Scientist: This site on a DUF1810 domain-containing protein from Bacteroidota mixes aromatic rings with charged side chains and exposed backbone. How does a minibinder cover the greasy parts while satisfying the polar ones?

The target sequence is: MEEFKLERFVEAQNGIYDTILRELRAGRKESHWMWFVFSQLKELCKSRTAEYYGIESIEEARAYLAHPVLGSRLEECLQILLNLKTSNPVMIFGKDDAQKLHSSVTLFSYADPDNELFKKIIDKFWGLEEQETKNILTRDRLSLI

The starting binder is: GVRAELKRLLRDATRAEARAVAAALLDVVREDGGPGDPDSRDAYEKAASLLAIADNPGSDVRRLRILLAHAIEPPPPLFSEDQLRRALARVRQ

Computed backbone of the complex, before any changes:
């Protein structure tokens, strides 16, 4: 897909990004914004809102990271999380949203394997990649010989 | 339309007015759906969280207004146009 509608993420984040940062710094998510900040593969999405902000492919994840606003915002959010005292993401996000974070960071770790920030977050909170995301991303990796 | 009317109301809303919008949204979502439907669950959780913020006396009313205006904005609509109209009607009583 040559064109990704990445502006949907920018538009959703604009106006509330300061709230997102405030909640992350406090170590407790209060409002609902996971869909467009820690987006996961669309195949994993179950609601219409989740699907709208679902990442279509590894190629879209790479484009997201390359986007001058979105890439830097994601890294800022993850750096705040890395600096929190707690290593229990359920205390920050609750069970369901912690799973969304796990899926999202796993996706982006495959999109940019040289960026140590994603691996550090995975190691801090879970110690392993999110399995459903890993399975989707690797099931079609059989190379033509 | 109804989104524009709600956004205008929210722009200068007091905490009590903003709370009334959040409560009305929660009420109309409760009328329409059960928690087992993912779209209804998303709407329910959004409205419930906004009402909880409105009920926190330490919360900033400007932040509450921004979050409410954001919640009713497409895409995709988290609340249907019918739900927004019913919520607006409750607030105007």
């Amino acid at each position: 897909m040559e064109e990704f509608k990445l502006e949907r993420f920018v538009e959703a984040q604009n106006g509330i990004y300061d709230t997102i940062l405030r909640e992350l710094r406090a170590g407790r998510k209060e409002s609902h914004w996971m869909w467009f900040v820690f987006s996961q593969l669309k195949e994993l999405c179950k609601s219409r809102t989740a699907e709208y902000y679902g990442i279509e492919s590894i190629e879209e994840a790479r484009a997201y990271l390359a986007h001058p606003v979105l890439g830097s915002r994601l890294e800022e959010c993850l750096q705040i999380l890395l600096n929190l005292k707690t290593s229990n993401p359920v205390m920050i996000f609750g069970k369901d949203d912690a799973q969304k974070l796990h899926s999202s960071v796993t996706l982006f770790s495959y999109a940019d394997p040289d960026n140590e920030l994603f691996k550090k977050i995975i190691d801090k909170f879970w110690g392993l990649e999110e399995q459903e995301t890993k399975n989707i991303l690797t099931r079609d990796r059989l190379s033509l010989i | 339309g109804v989104r524009a009317e709600l956004k205008r109301l929210l722009r200068d809303a007091t905490r009590a007015e903003a709370r009334a919008v959040a409560a009305a949204l929660l009420d109309v979502v409760r009328e329409d759906g059960g928690p087992g439907d993912p779209d209804s669950r998303d709407a329910y959780e959004k409205a419930a969280s906004l009402l909880a913020i409105a009920d926190n006396p330490g919360s900033d009313v400007r932040r509450l207004r921004i979050l409410l205006a954001h919640a009713i904005e497409p895409p995709p609509p988290l609340f249907s146009e019918d739900q927004l109209r019913r919520a607006l009607a409750r607030v105007r009583q």

Colleague: It presents its third and fourth helices and the loop that follows them. The structures and outcomes we discuss are model predictions, plausible but unconfirmed by experiment.

Scientist: Take E45L with L78D. Binder E45 lies against target H32 and hydrogen-bonds to it through its own backbone, while binder L78 rests on target W35.

Colleague: That mutant ranks far lower than the start, and the model cannot place it reliably. A charge may be a poor partner for the tryptophan ring, but either edit could be responsible.

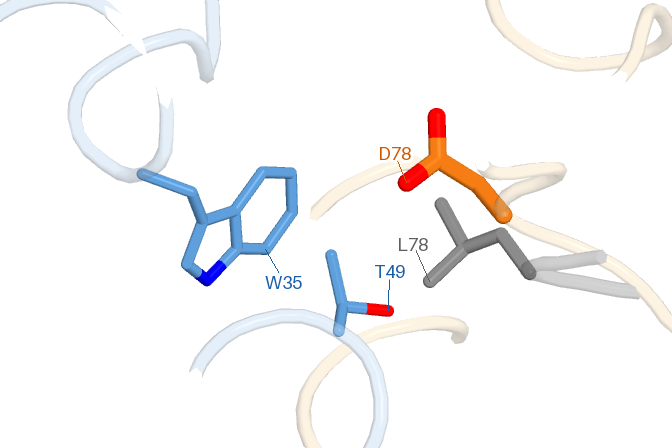
L78D near target W35 and T49, laid onto the earlier pose, with the old side chain gray, the new one orange and target residues blue. Only one of the repeated predictions is pictured each time, with dashes for its possible hydrogen bonds; the description keeps to bonds found in a majority of the models.

Scientist: What about D39E with R63Y? Binder D39, in helix 3, touches target R48 and hydrogen-bonds to its backbone. Binder R63, in helix 4, lies against target T19 and the like-charged R22.

Colleague: The pair is expected to hurt badly, leaving no dependable binding mode. Keeping the acid at 39 and removing a possible repulsion at 63 is not enough.

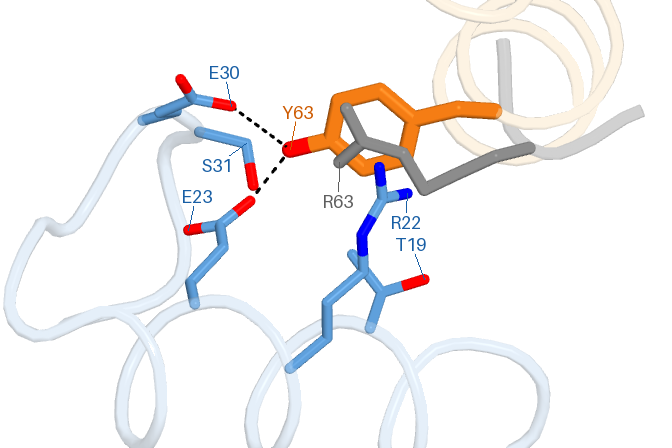
R63Y with target T19, R22, E23, E30 and S31.

Scientist: Suppose D39S and L78Q alter the binder's contacts with target R48 and W35.

Colleague: That is far inferior by the score, again with uncertain docking. Losing an acid beside arginine and a hydrophobic group beside tryptophan could each be costly.

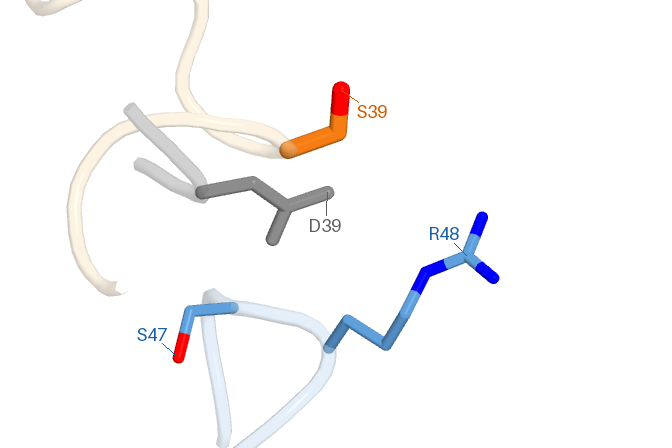
D39S with target S47 and R48.

Scientist: And D42E alone? The binder's aspartate, in helix 3, sits against target W35 and hydrogen-bonds to S47.

Colleague: It ranks much lower, and no convincing complex emerges. The charge is unchanged, so I infer that aspartate's shorter reach matters here.

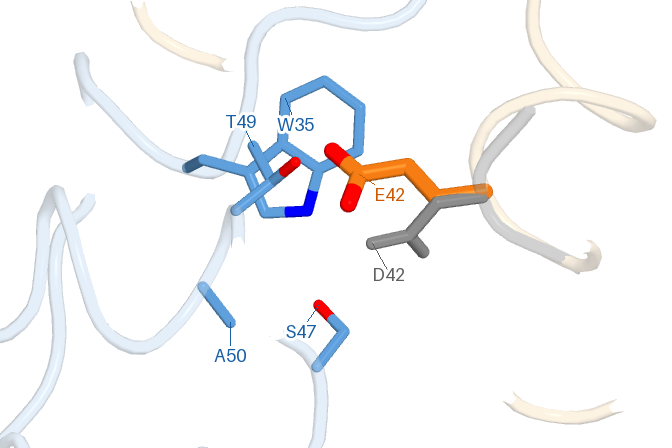
D42E laid onto the earlier pose, with target W35, S47, T49 and A50.

Scientist: Consider R41Y with H70F. Binder R41 forms a salt bridge with target D96. Binder H70 hydrogen-bonds to the backbone of target A12 and touches I16 and F36.

Colleague: This mutant ranks lower, and it docks differently. Y41 meets target K46 and S47, while F70 lies against E30 and S31 and bonds through its backbone to H32. The lost polar links may have helped orient the binder.

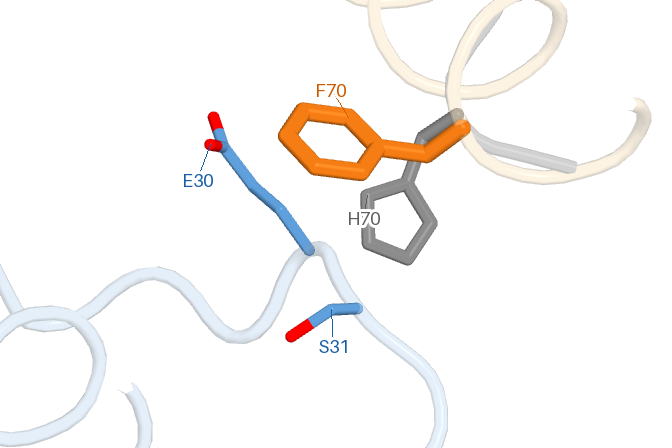
H70F with target E30 and S31, the old binder laid onto the new pose.

Scientist: How about D42S with P76I? Binder D42 contacts target W35 and S47, and the loop's P76 rests on target T49, Y52 and Y53.

Colleague: Together they are expected to hurt greatly, and the placement becomes unreliable. Serine lacks the carboxylate and isoleucine lacks proline's backbone constraint, but I cannot separate the effects.

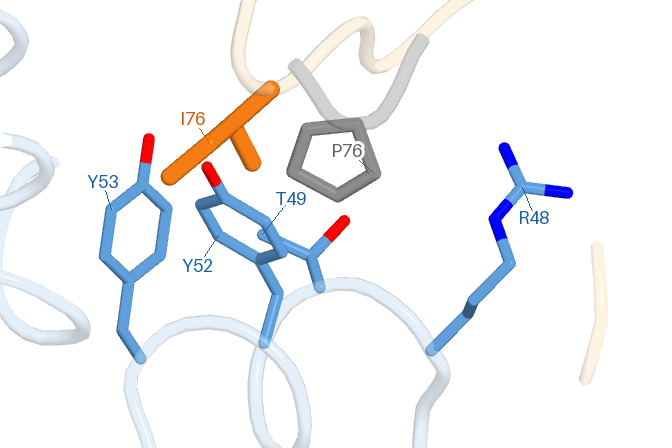
P76I laid onto the earlier pose, with target R48, T49, Y52 and Y53.

Scientist: What does E45G do, removing the helix 3 side chain that lies against target H32?

Colleague: It ranks far lower, with no trustworthy pose. In this sequence, the lost contact or glycine's flexibility may unsettle the helix.

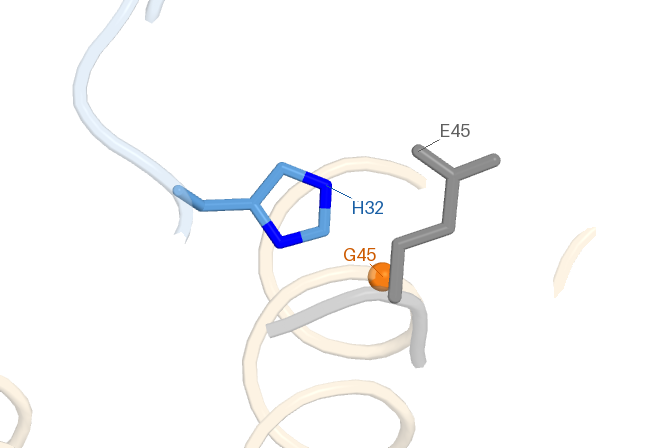
E45G with target H32.

Scientist: Take L67M with P75M. Binder L67, in helix 4, contacts target I16, T19 and S31. Binder P75 touches target Y52, and its backbone hydrogen-bonds to Y53.

Colleague: The result is much inferior by the score, and the model finds no firm arrangement. Methionine is hydrophobic too, but two flexible chains may reproduce the original shapes poorly.

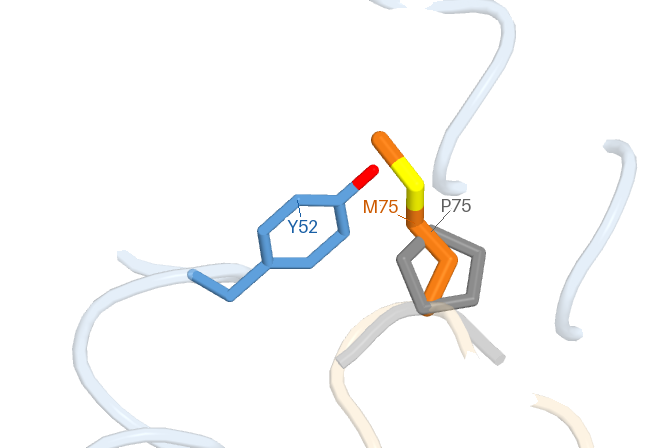
P75M laid onto the earlier pose, with target Y52.

Scientist: And R63L, replacing the binder's arginine beside target T19 and R22?

Colleague: That is expected to hurt severely, with the docking again unresolved. Both replacements at 63 remove the like charge without benefit, so arginine's length or polar tip may be worth more than any repulsion costs.

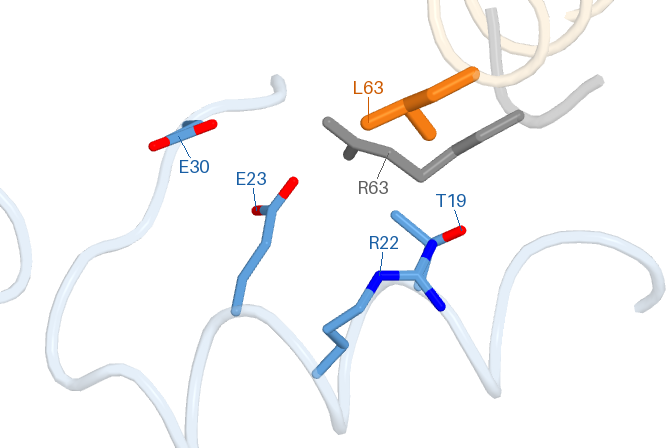
R63L with target T19, R22, E23 and E30.

Scientist: What about E45G with K46A? Binder E45 touches target H32. Binder K46 hydrogen-bonds to the H32 backbone and lies against H32 and W35.

Colleague: This mutant ranks far higher and becomes the best design so far. G45 only grazes H32, A46 rests against it, and binder I53 gains contact with target E30. Two small residues may let helix 3 settle more comfortably around the histidine. E45G alone ranks far lower, so K46A is needed for this gain, though its effect alone is unknown.

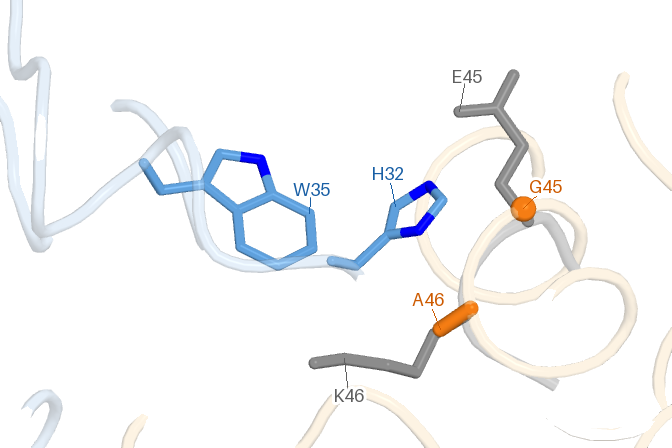
K46A and E45G with target H32 and W35.

Scientist: Keeping that pair, what about P74L? This proline in the binder's loop has no consistent contact with the target.

Colleague: It is superior by the score and joins the best design so far. L74 reaches target W35, F36 and Y53, probably supplying a hydrophobic partner that these rings lacked. Relative to its parent, the mutant also gains the salt bridge from binder R41 to target D96 and contact between binder R63 and target R22.

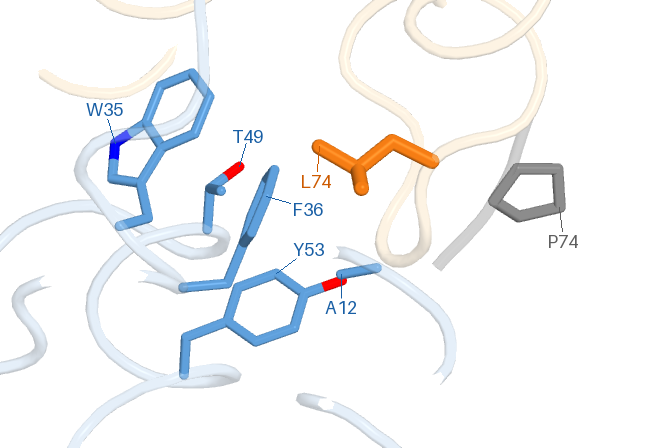
P74L with target A12, W35, F36, T49 and Y53.

Scientist: On that design, consider P76N. The binder's proline now lies against target R48, T49 and Y52.

Colleague: It ranks much lower. N76 hydrogen-bonds to the R48 backbone and still touches Y52, and binder S49 gains a hydrogen bond to target H32. However, binder L74 loses W35 and F36, and I53 loses E30. Proline may shape the loop so that the leucine reaches its rings.

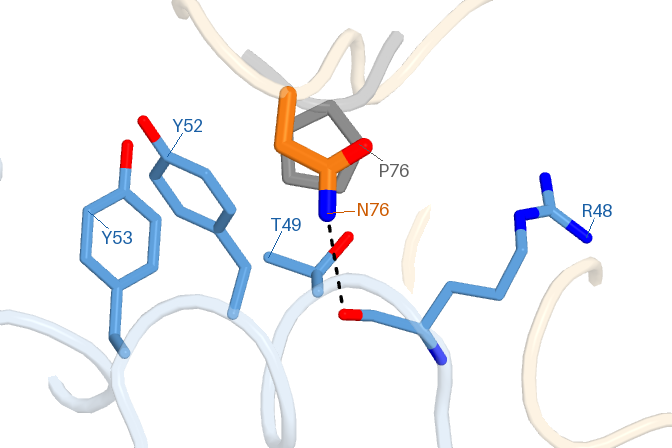
P76N with target R48, T49, Y52 and Y53.

Scientist: And L67A, shortening the binder's leucine against target I16, T19 and S31?

Colleague: That is expected to hurt. Alanine merely brushes I16, binder R63 loses T19, and the salt bridges from binder D39 to target R48 and from R41 to D96 disappear. Leucine's bulk probably helps seat helix 4.

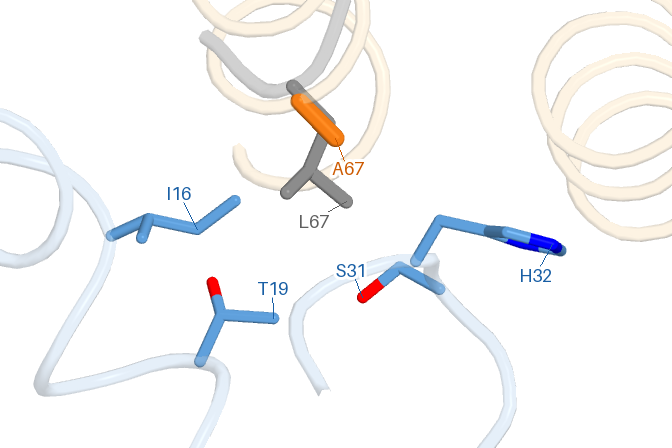
L67A with target I16, T19, S31 and H32.

Scientist: Suppose we pair D42G with I53V. In helix 3, D42 contacts target W35 and S47, and I53 touches target E30 and S31.

Colleague: The mutant is far inferior by the score. G42 hardly reaches H32 and W35, and V53 just skims E30. Binder N56 gains a hydrogen bond to E30, but contacts with target R48, D96 and R22 are lost. Trimming both positions may leave the helix poorly supported.

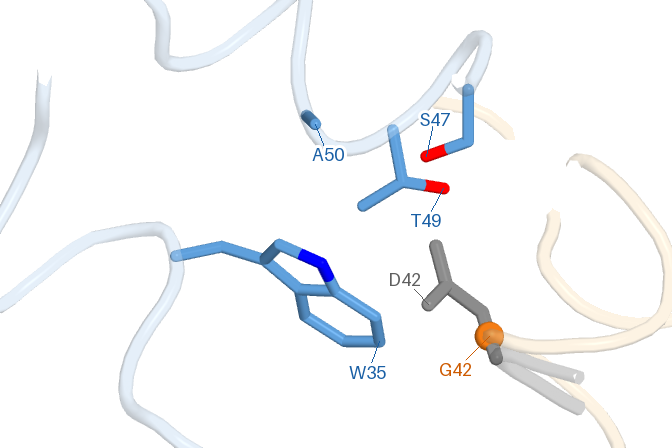
D42G with target W35, S47, T49 and A50.

Scientist: What about A46Y with P75W? Binder A46 rests on target H32, while P75 touches Y52 and bonds through its backbone to Y53.

Colleague: It ranks lower than the best design so far. Y46 touches H32 and W35, and W75 keeps the proline's contacts, but both salt bridges vanish and binder L74 loses F36. One or both large rings may nudge the partners out of register.

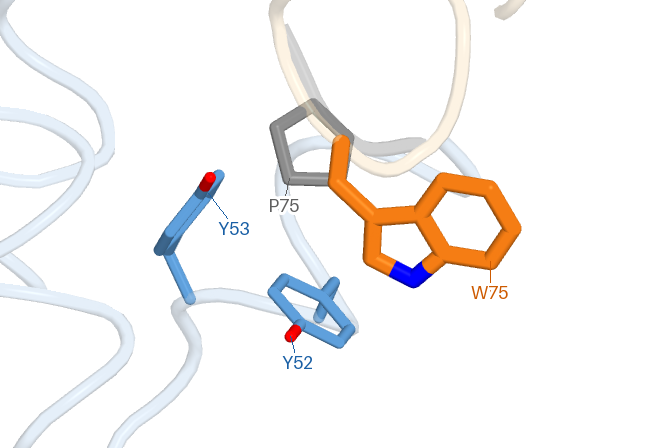
P75W with target Y52 and Y53.

Scientist: And D39W? The binder's aspartate lies against target R48, with a salt bridge to its side chain and a hydrogen bond to its backbone.

Colleague: The edit is expected to hurt. W39 scarcely touches R48. Binder D42 gains hydrogen bonds to target T49, but P38 leaves target K46 and S47, and R41 loses D96. Tryptophan can stack on arginine, yet here it seems a poor substitute for a small acid.

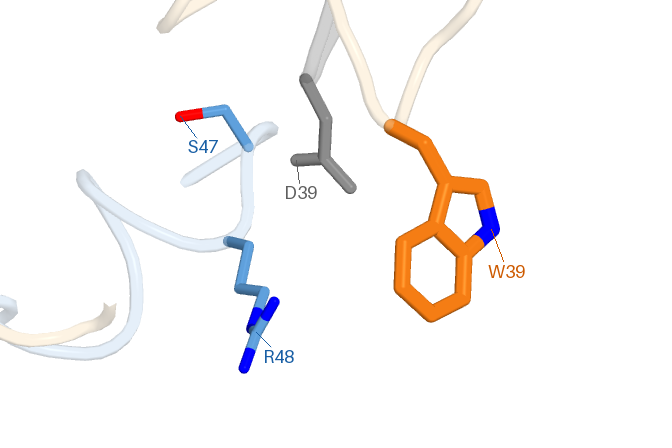
D39W with target S47 and R48.

Scientist: How does L67Y fare, in place of the leucine on target I16, T19 and S31?

Colleague: It is inferior by the score. Y67 touches S31 and H32 and hydrogen-bonds to the H32 backbone, but gives up I16 and T19. Binder A46 also loses H32, and I53 loses S31. With alanine ranking lower too, this spot appears to suit leucine's size and shape.

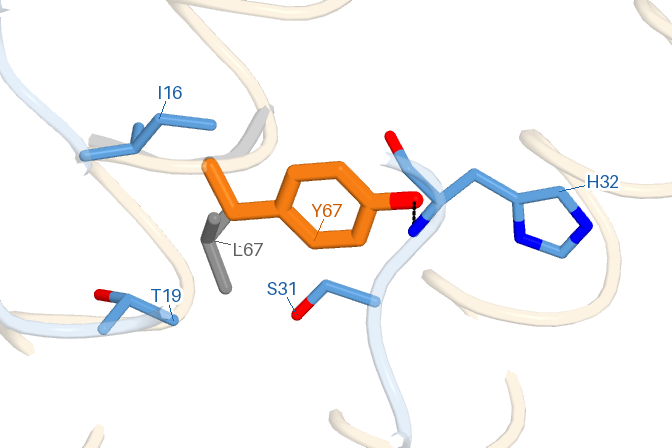
L67Y with target I16, T19, S31 and H32.

Scientist: Consider D42P, at the binder's aspartate beside target W35 and S47.

Colleague: That ranks far lower. P42 touches W35, S47 and T49, and binder L74 gains target A12, but the S47 hydrogen bond goes. Binder P38 and D39 also lose packing along target K46 to R48. Proline may distort the helix, and every replacement at 42 is consistent with a need for a short carboxylate.

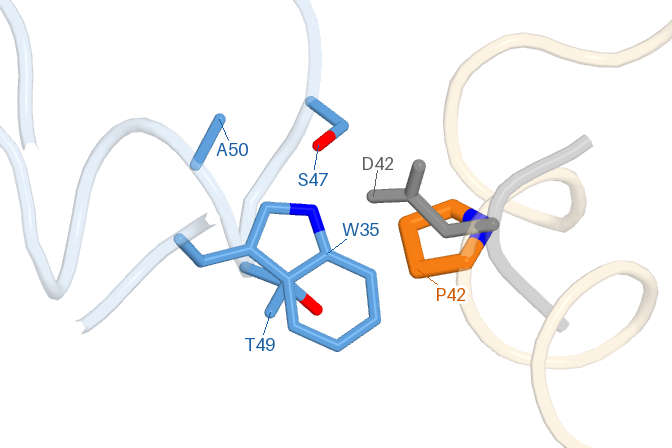
D42P with target W35, S47, T49 and A50.

Scientist: And A71S, at a helix 4 position with no lasting target contact?

Colleague: It ranks about the same, so the alanine stays. Serine makes no lasting contact either, which probably explains the indifference.

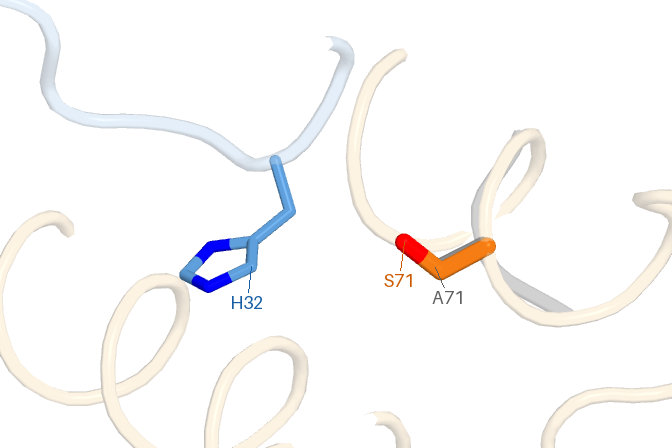
A71S with target H32.

Scientist: Which design is best overall?

Colleague: The one carrying E45G, K46A and P74L. It ranks far higher than the start, and its interface is predicted with confidence.

Its sequence is: GVRAELKRLLRDATRAEARAVAAALLDVVREDGGPGDPDSRDAYGAAASLLAIADNPGSDVRRLRILLAHAIELPPPLFSEDQLRRALARVRQ

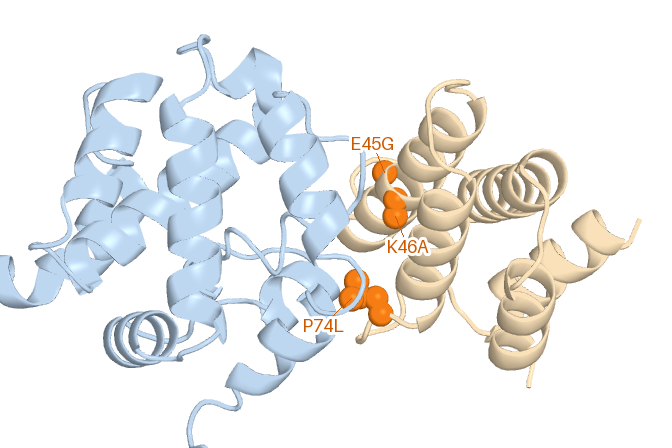
The final complex, with the target pale blue, the binder pale orange and side chains that differ from the start as orange spheres.

Scientist: So what does this target want from a binder?

Colleague: The predictions favor small residues together at binder positions 45 and 46, beside target H32, and a leucine at 74 against target W35, F36 and Y53. They also favor keeping binder D42 for target S47, D39 for R48, L67 for I16 and T19, P76 in the loop, and R63 despite its neighbor R22. Binder R41, I53, H70, P75 and L78 complete much of the interface, though they change only in pairs, so their individual worth is less certain.

The predictions argue against replacing the short acids, resizing L67, loosening the loop at 76 or placing glycine at 45 while K46 remains. Here, a new hydrogen bond or a bigger ring does not make up for disturbing the surrounding contacts.